# A nanobody against a nucleotidyl transferase domain

The target is a polymerase nucleotidyl transferase domain-containing protein from Acidobacteriota: MRTALDAIRENRDAILRIAAKYGALQVRVIGSVARGQARPDSDVDFLVTWREGTSLLDQAALILELEKLLGRKVDIASDGWVKPSIRESVYRDAIAL

The starting binder is a nanobody (VHH): QVKLEESGGGLVQAGRSLRLSCAASEHMENIPEMGWFRQAPGKERESVAVIKNSGGSTSYADSVKGRFTISRDNAKKTLYLQMNSLKPEDTAVYYCAALSKYFPNRISWGQGTQVTVSS

Co-folded model of the target and the binder:
């Protein structure tokens, strides 16, 4: 059975190439897909670590291009300052690409 | 999360002007970047203009440079788009966007306001 995560892994190189174009340094899968609880057509949530100087434009462009690539809705959380109390839970389930 | 509400859209003749407003639900110091995006029928959503702080750095799509001006009023918690010399090609749903300062730094979108430019 092919999962949403399997589909993402099949596109790994393309996802990373597109993300790097917009200044991403790391891309992780988070949320229901990362926890193995997503349906095959579920929305995909990524956690992205950005190079200095990236902006709203870069994040929006990456969302839109990844939606086109994956044929499903995509959202992106930016990896920045995180309160210590929640950092552990956010990263615990994250799957690095 | 930040709630955004656009207003000011409508039907306008080519060559005329229109001003869009976007009211934000929180203090502007917590919203370091805001912008306007648009989506014409059958097309992908595209950026129109972005502003990083009140009176600060701005960026415009080539198709609107010299005609559109983005601004924000932090005291009124409002983002504006002044659209001059409108063309039929500017017809689209216009969306306000805000990038939150705090983790998870996600983009919040408004519901959109329709702008229709007749020739």
């Amino acid at each position: 059975m092919r999962t949403a995560l399997d589909a993402i892994r099949e596109n790994r190189d393309a996802i990373l190439r597109i993300a790097a174009k917009y200044g991403a340094l790391q891309v992780r899968v988070i949320g229901s897909v990362a926890r193995g609880q997503a349906r095959p057509d579920s929305d995909v949530d990524f956690l992205v670590t950005w190079r200095e100087g990236t902006s709203l434009l870069d994040q929006a462009a990456l969302i839109l291009e990844l939606e086109k690539l994956l044929g499903r809705k995509v959202d992106i959380a930016s990896d920045g300052w995180v309160k210590p109390s929640i950092r552990e839970s956010v990263y615990r389930d994250a799957i690095a690409l | 999360q930040v709630k955004l509400e656009e207003s000011g859209g409508g039907l306008v003749q080519a060559g005329r002007s229109l001003r869009l407003s976007c009211a934000a639900s929180e203090h502007m110091e917590n919203i370091p970047e805001m912008g306007w995006f648009r989506q014409a029928p059958g097309k992908e959503r595209e950026s129109v203009a972005v502003i990083k702080n009140s009176g600060g750095s701005t960026s415009y799509a080539d198709s609107v440079k010299g005609r559109f001006t983005i601004s924000r009023d932090n005291a009124k918690k409002t983002l504006y788009l002044q659209m001059n010399s409108l063309k039929p090609e500017d017809t689209a749903v216009y969306y306000c966007a805000a990038l939150s300062k705090y983790f998870p730094n996600r983009i919040s979108w408004g519901q959109g306001t329709q702008v229709t430019v007749s020739s």

The site spans a helical stretch of the target bearing L56, Q59 and A60, strands carrying D45, D75, A77 and S78, and a loop around V82. The binder meets it with its three CDR loops and a few framework residues. Numbering runs sequentially along each chain and follows no antibody scheme.

All structures and binding outcomes here come from computation, with no measurement behind them. Each variant is built on and compared with the parent, the best design at that point, and its substitutions are dropped unless said to be carried forward.

## The faces opposite the target's L56 and A77

The first variant combines E33->F in CDR1 with V50->F in CDR2. The binder's E33 lies against the target's S55 and L56 and hydrogen-bonds to the L56 backbone, while V50 touches L56 and L57. With both in place, the target is predicted to be engaged far worse than by the parent. No reliable pose emerges. Two aromatic rings may crowd L56, and phenylalanine cannot make the glutamate's hydrogen bond, but the two effects cannot be separated.

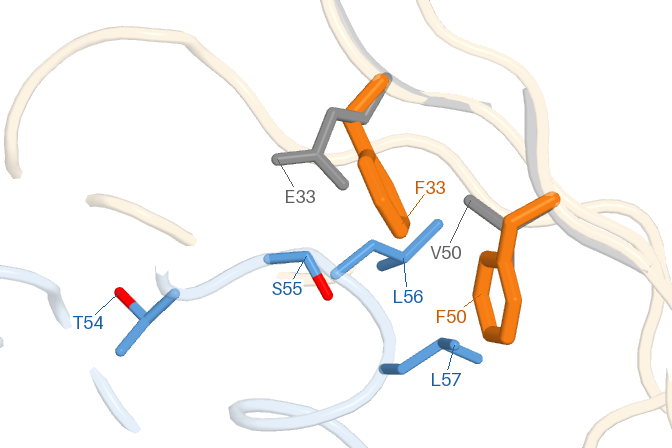
E33->F and V50->F laid onto the parent's pose near the target's S55, L56 and L57, with old side chains gray, new ones orange and target residues blue. Throughout, dashed lines are the polar contacts of just the one model drawn; the text follows the consensus of the predictions, so the two can differ.

E33->T changes the glutamate alone, again at the contact with the target's S55 and L56. For this variant, we'd expect binding to be far weaker than the parent's. Its placement is uncertain. Threonine is polar but short and uncharged, and probably cannot reach the backbone as the carboxylate does.

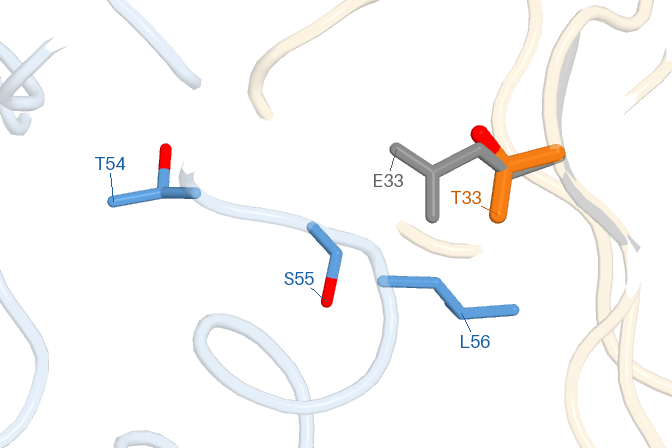
E33->T laid onto the parent's pose beside the target's T54, S55 and L56.

Next, N30->L in CDR1 accompanies P104->L in CDR3. The binder's N30 has no lasting contact, and P104 rests on the target's A77. The pair is predicted to render the binder more potent at binding the target, and both are carried forward. L30 remains out of contact, while L104 keeps A77 and adds a backbone-to-backbone hydrogen bond with the target's S78. Replacing proline frees a backbone NH and relaxes the loop, a plausible source of the gain, though neither substitution is tested alone.

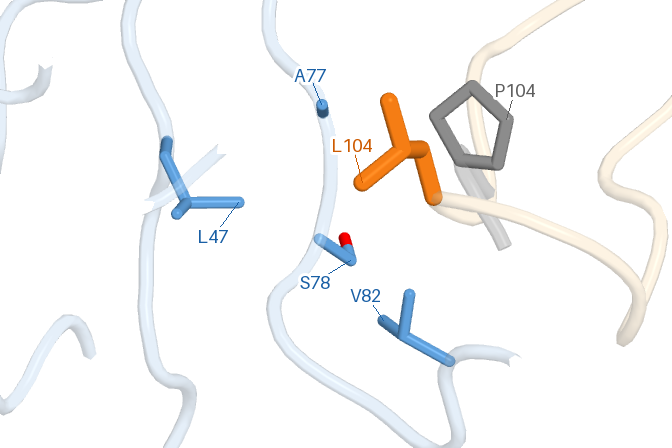
P104->L among the target's L47, A77, S78 and V82.

G35->R places a long, charged side chain on a CDR1 position that only grazes the target's L56. The modelled complex binds far less tightly than the parent's and has no dependable geometry. The glycine probably leaves room that L56 needs.

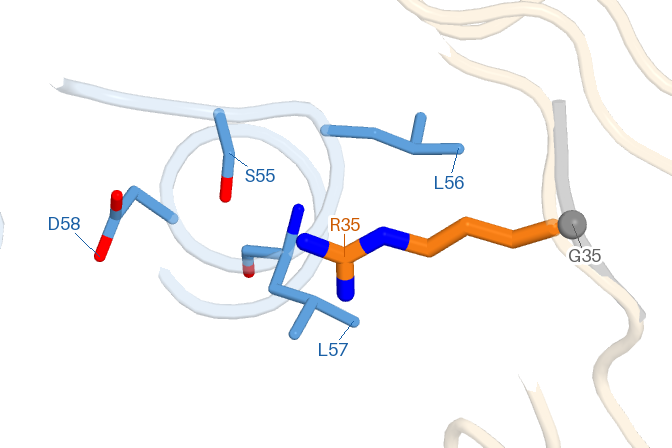
G35->R laid onto the parent's pose near the target's S55, L56, L57 and D58.

## The patch around the target's V82

F103->N removes a CDR3 ring that sits on the target's V82, I86 and V90. With it in place, the target is predicted to be engaged about as well as by the parent. N103 makes no persistent contact, so the ring's hydrophobic packing seems to bring little net benefit.

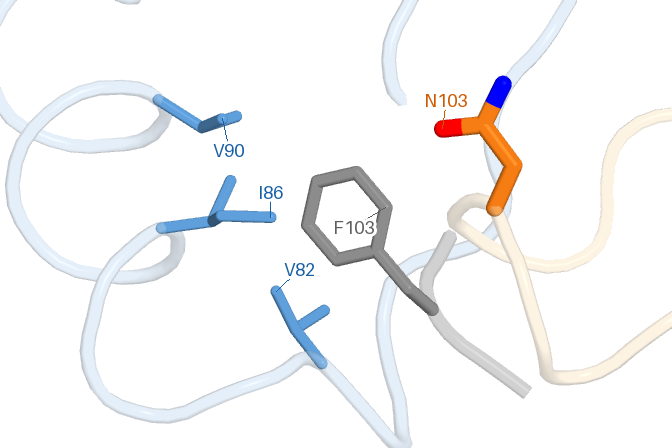
F103->N beside the target's V82, I86 and V90.

F103->T replaces the same ring, together with K52->T in CDR2, where the lysine brushes the target's S55. For this variant, we'd expect weaker binding than the parent's. Neither threonine keeps a steady contact. Since asparagine is tolerated at 103, the cost may lie in losing K52 or in threonine's branched shape; the pairing leaves this open.

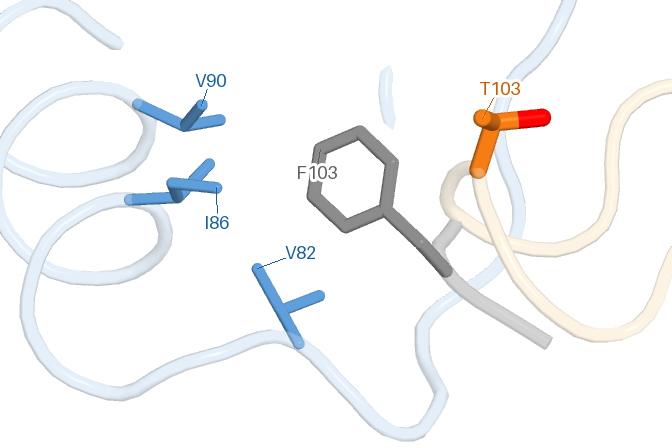
F103->T beside the target's V82, I86 and V90.

## CDR3 between the target's helix and strands

I107->M alters a CDR3 residue nestled against the target's L56, Q59 and A60. It is predicted to render the binder less potent at binding the target. Methionine keeps these contacts and reaches the target's I63, but the backbone hydrogen bond between the binder's N105 and the target's Q59 disappears. The longer side chain may nudge the loop out of position.

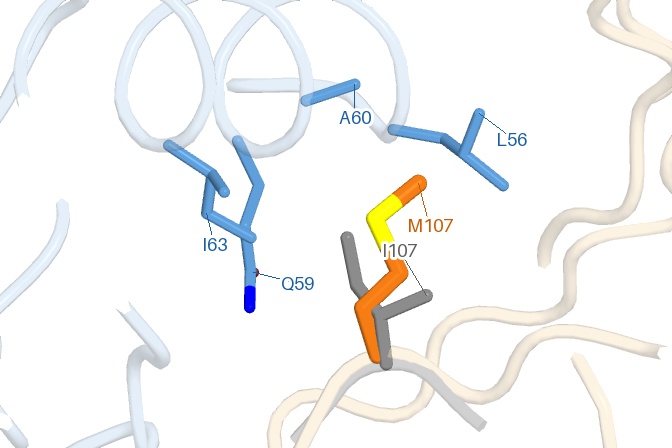
I107->M against the target's L56, Q59, A60 and I63.

N105->T and R106->H come together. The binder's N105 makes that bond to Q59, and R106 forms salt bridges with the target's D45 and D75 while lying on A77. The modelled complex binds far less tightly than the parent's, with no trustworthy pose. Histidine is shorter than arginine and mostly neutral, so it is unlikely to serve both aspartates, although the threonine may share the blame.

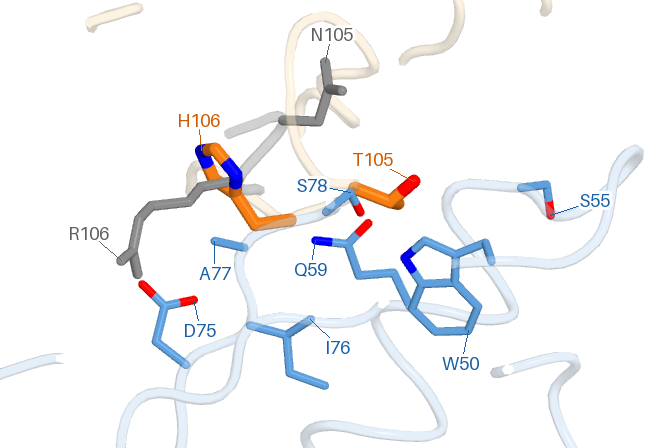
N105->T and R106->H laid onto the parent's pose near the target's Q59, D75, A77 and S78.

Another variant pairs N105->E, at the bond to the target's Q59, with I107->L, at the contact with L56, Q59 and A60. With these in place, the target is predicted to be engaged worse than by the parent. L107 adds the target's I63, and the binder's F37 gains the target's L57. E105 leaves Q59 and hydrogen-bonds to S78, taking over the backbone pairing that the binder's L104 held. This suggests a shifted loop whose new contacts do not repay the old ones.

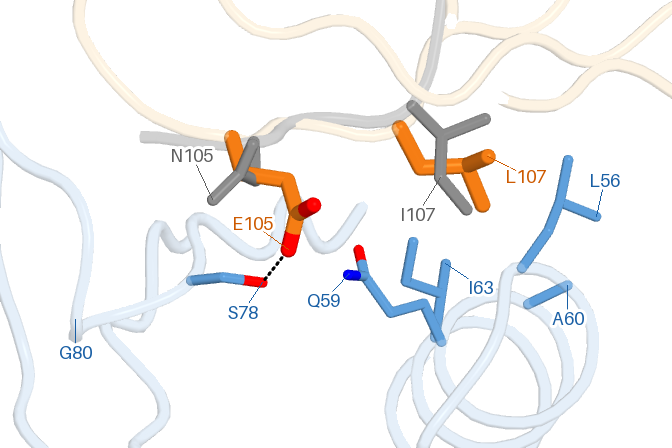
N105->E and I107->L with the target's L56, Q59, A60, I63 and S78.

A97->P lies at the base of CDR3, where the alanine just reaches the target's L56. For this variant, we'd expect far weaker binding than the parent's. No clear binding mode is found. Proline removes a backbone NH and may distort the strand that launches the loop.

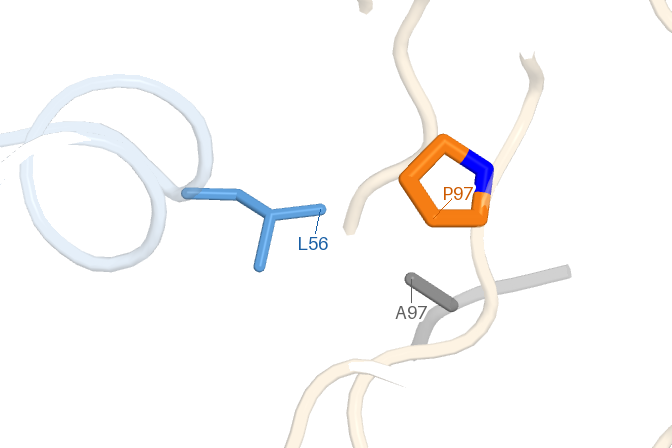
A97->P near the target's L56.

## Along the CDR3 loop

F103->D puts a negative charge in place of the ring that contacts the target's V82, I86 and V90. It is predicted to render the binder more potent at binding the target, and is carried forward. D103 has no stable contact, so direct interactions do not explain the gain. Longer-range attraction to the target's K83 and R87 is one possibility, consistent with the lack of benefit from neutral asparagine and threonine.

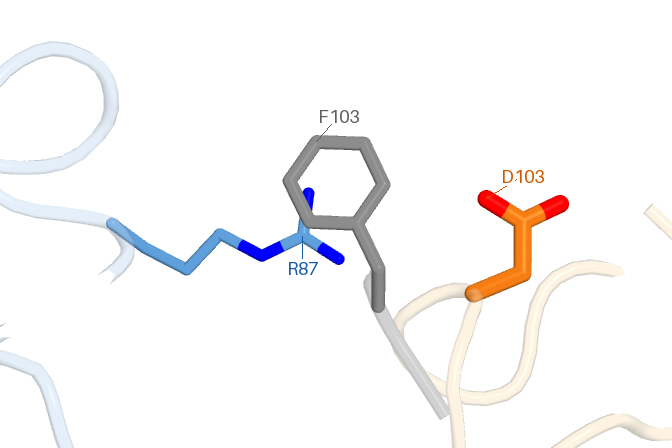
F103->D near the target's R87, with the earlier binder laid onto the variant's pose.

I107->L now appears alone, replacing the isoleucine that touches the target's L56, Q59 and A60. The modelled complex binds less tightly than the parent's. Leucine trades Q59 for I63, and the binder's V50 loses its contact with the target's L56. Every replacement tried at 107 reaches I63 without benefit, which suggests that isoleucine's shape matters more than extra hydrophobic reach.

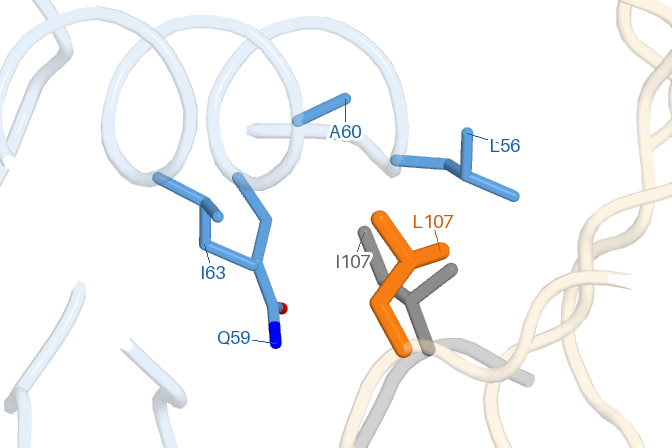
I107->L against the target's L56, Q59, A60 and I63.

L99->V shortens a CDR3 side chain that leans on the target's L56. With it in place, the target is predicted to be engaged about as well as by the parent, which is retained. Valine only skims L56 and Q59. The binder's N105 gains contact with the target's S78, while R106 loses its close packing with D75. These small changes may offset one another.

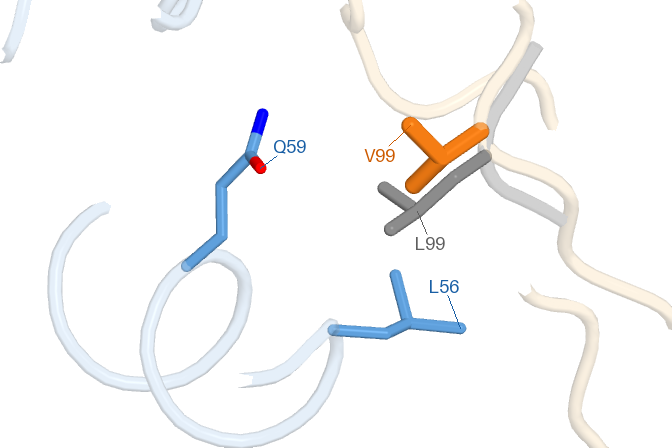
L99->V beside the target's L56 and Q59.

L104->I moves the branch point of a residue that, in this parent, touches the target's A77 and V82 and pairs its backbone with S78. For this variant, we'd expect far weaker binding than the parent's. Isoleucine keeps A77 and V82 and adds I86, and new contacts include a salt bridge from the binder's D103 to the target's K83. However, the backbone bonds to the target's S78 and Q59 both vanish, and the binder's L99 slides from L56 to Q59. Branching next to the backbone probably disfavors the loop shape that those bonds require.

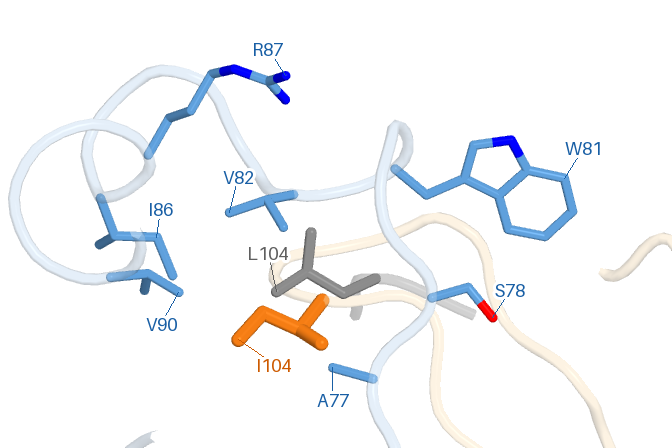
L104->I among the target's A77, S78, V82 and I86.

L104->T changes the same contact with the target's A77, S78 and V82, alongside G35->N at the edge of the target's L56. The pair is predicted to render the binder far less potent at binding the target, and its pose is unresolved. Threonine branches as isoleucine does, and asparagine fills space that glycine leaves open, so either could be responsible.

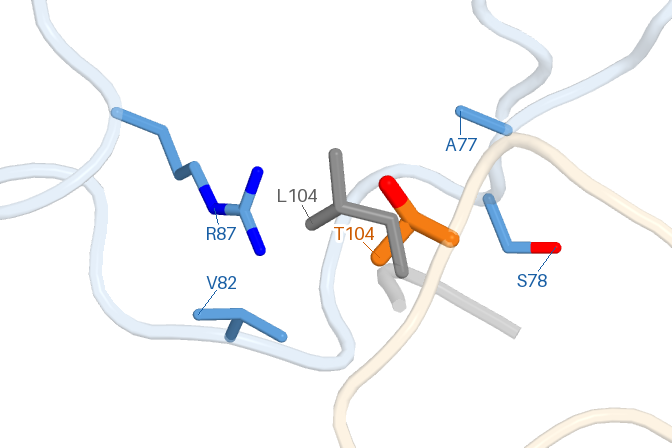
L104->T laid onto the parent's pose near the target's A77, S78 and V82.

R106->L removes the charge that bridges the target's D45 and D75, from a side chain that also rests on D75 and A77. The modelled complex binds far less tightly than the parent's. Leucine settles instead against the target's W50, Q59, I76 and W81, with a backbone bond to I76, and the binder's Y102 forms another with W81. Meanwhile the binder's L104 loses A77, S78 and V82. The arginine appears to hold the loop in register as well as complementing the acidic patch.

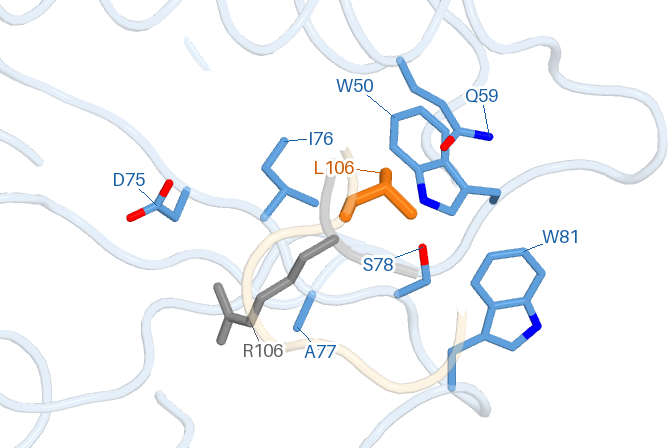
R106->L among the target's W50, Q59, D75, I76 and W81.

Y102->L replaces a CDR3 tyrosine with no consistent target contact. With it in place, the target is predicted to be engaged better than by the parent, and the substitution is carried forward. L102 makes only glancing contact with the target's W81 and K83, too little to explain the result. The binder's adjacent K101 lies against W81 in this design and makes a backbone hydrogen bond to it, so the smaller residue may help the loop settle.

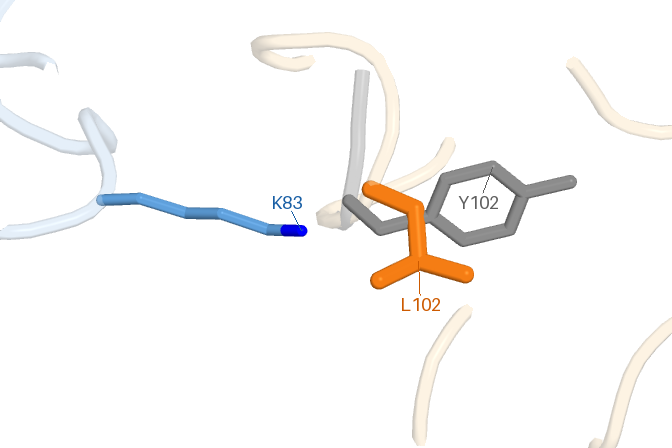
Y102->L near the target's K83.

## Around the target's L56 and L57

E33->N offers an amide in place of the carboxylate that sits by the target's S55 and bonds to the L56 backbone. For this variant, we'd expect far weaker binding than the parent's. It cannot be placed with confidence. As with threonine, polarity alone seems insufficient. A backbone NH at the start of a helix favors a negatively charged partner, and glutamate probably supplies both the charge and the reach.

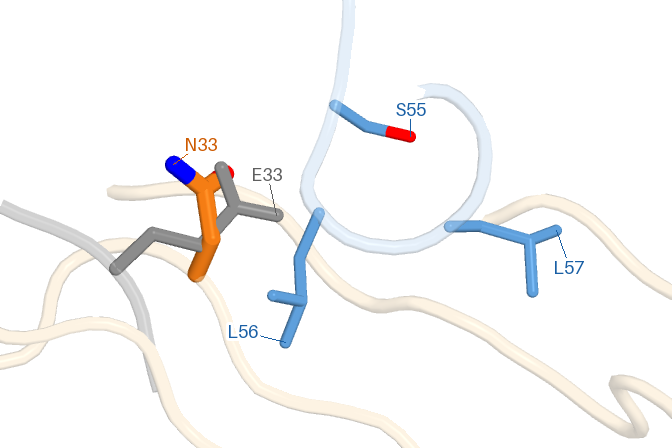
E33->N laid onto the parent's pose beside the target's S55, L56 and L57.

G35->Y comes with S59->W in CDR2. The binder's G35 and S59 lightly touch the target's L56 and L57, respectively. Together they are predicted to render the binder far less potent at binding the target, and no settled pose results. The tryptophan's share is unknown, but every variant with a side chain at 35 fares similarly, consistent with a lack of room there.

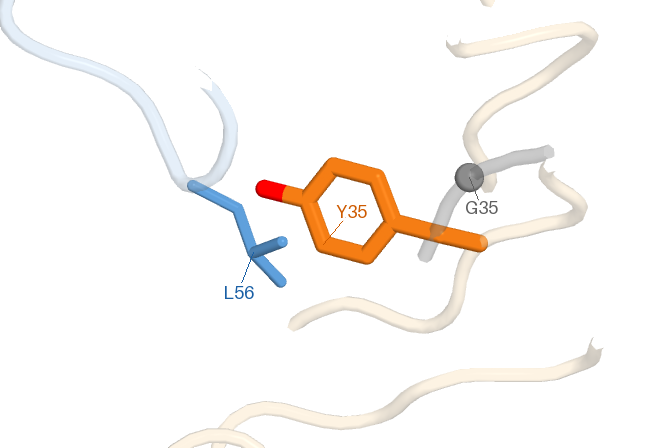
G35->Y near the target's L56.

## The assembled interface

The best design overall carries N30->L, Y102->L, F103->D and P104->L: QVKLEESGGGLVQAGRSLRLSCAASEHMELIPEMGWFRQAPGKERESVAVIKNSGGSTSYADSVKGRFTISRDNAKKTLYLQMNSLKPEDTAVYYCAALSKLDLNRISWGQGTQVTVSS

It is predicted to bind far better than the starting nanobody, and its modelled interface is well defined.

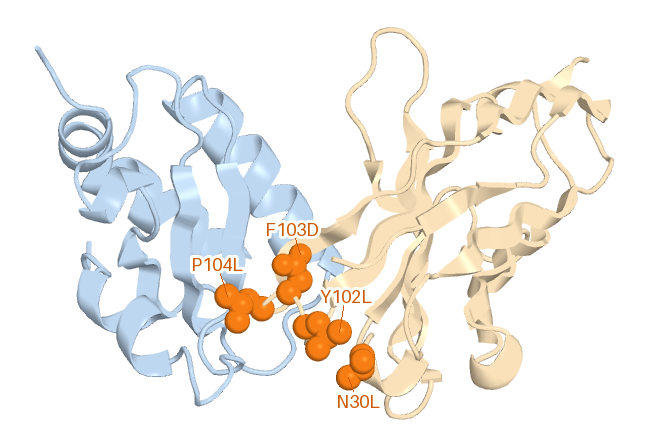
The whole final complex, with the target pale blue, the binder pale orange and the side chains that differ from the start as orange spheres.

At the target's helix, the predictions favor a close fit around L56: glutamate at binder position 33 to bond to the backbone, glycine at 35 to leave room, and isoleucine at 107. The binder's F37, V50 and L99 complete this hydrophobic surround, with valine tolerated at 99. Farther along, the binder's E44 pairs with the target's K68, a contact that no variant tests.

At the strands, they favor arginine at 106 for the target's D45 and D75, and leucine at 104 to cover A77 and V82 while its backbone pairs with S78, with the backbone bond from the binder's N105 to the target's Q59 preserved. Near the target's W81 and K83, leucine at 102 and aspartate at 103 are preferred despite making little direct contact.

The predictions argue against shorter neutral residues at 33, added bulk at 35, proline at 97, branching next to the backbone at 104 and loss of the charge at 106. They favor keeping the loop's backbone hydrogen bonds and the arginine's salt bridges over adding hydrophobic contacts that displace them.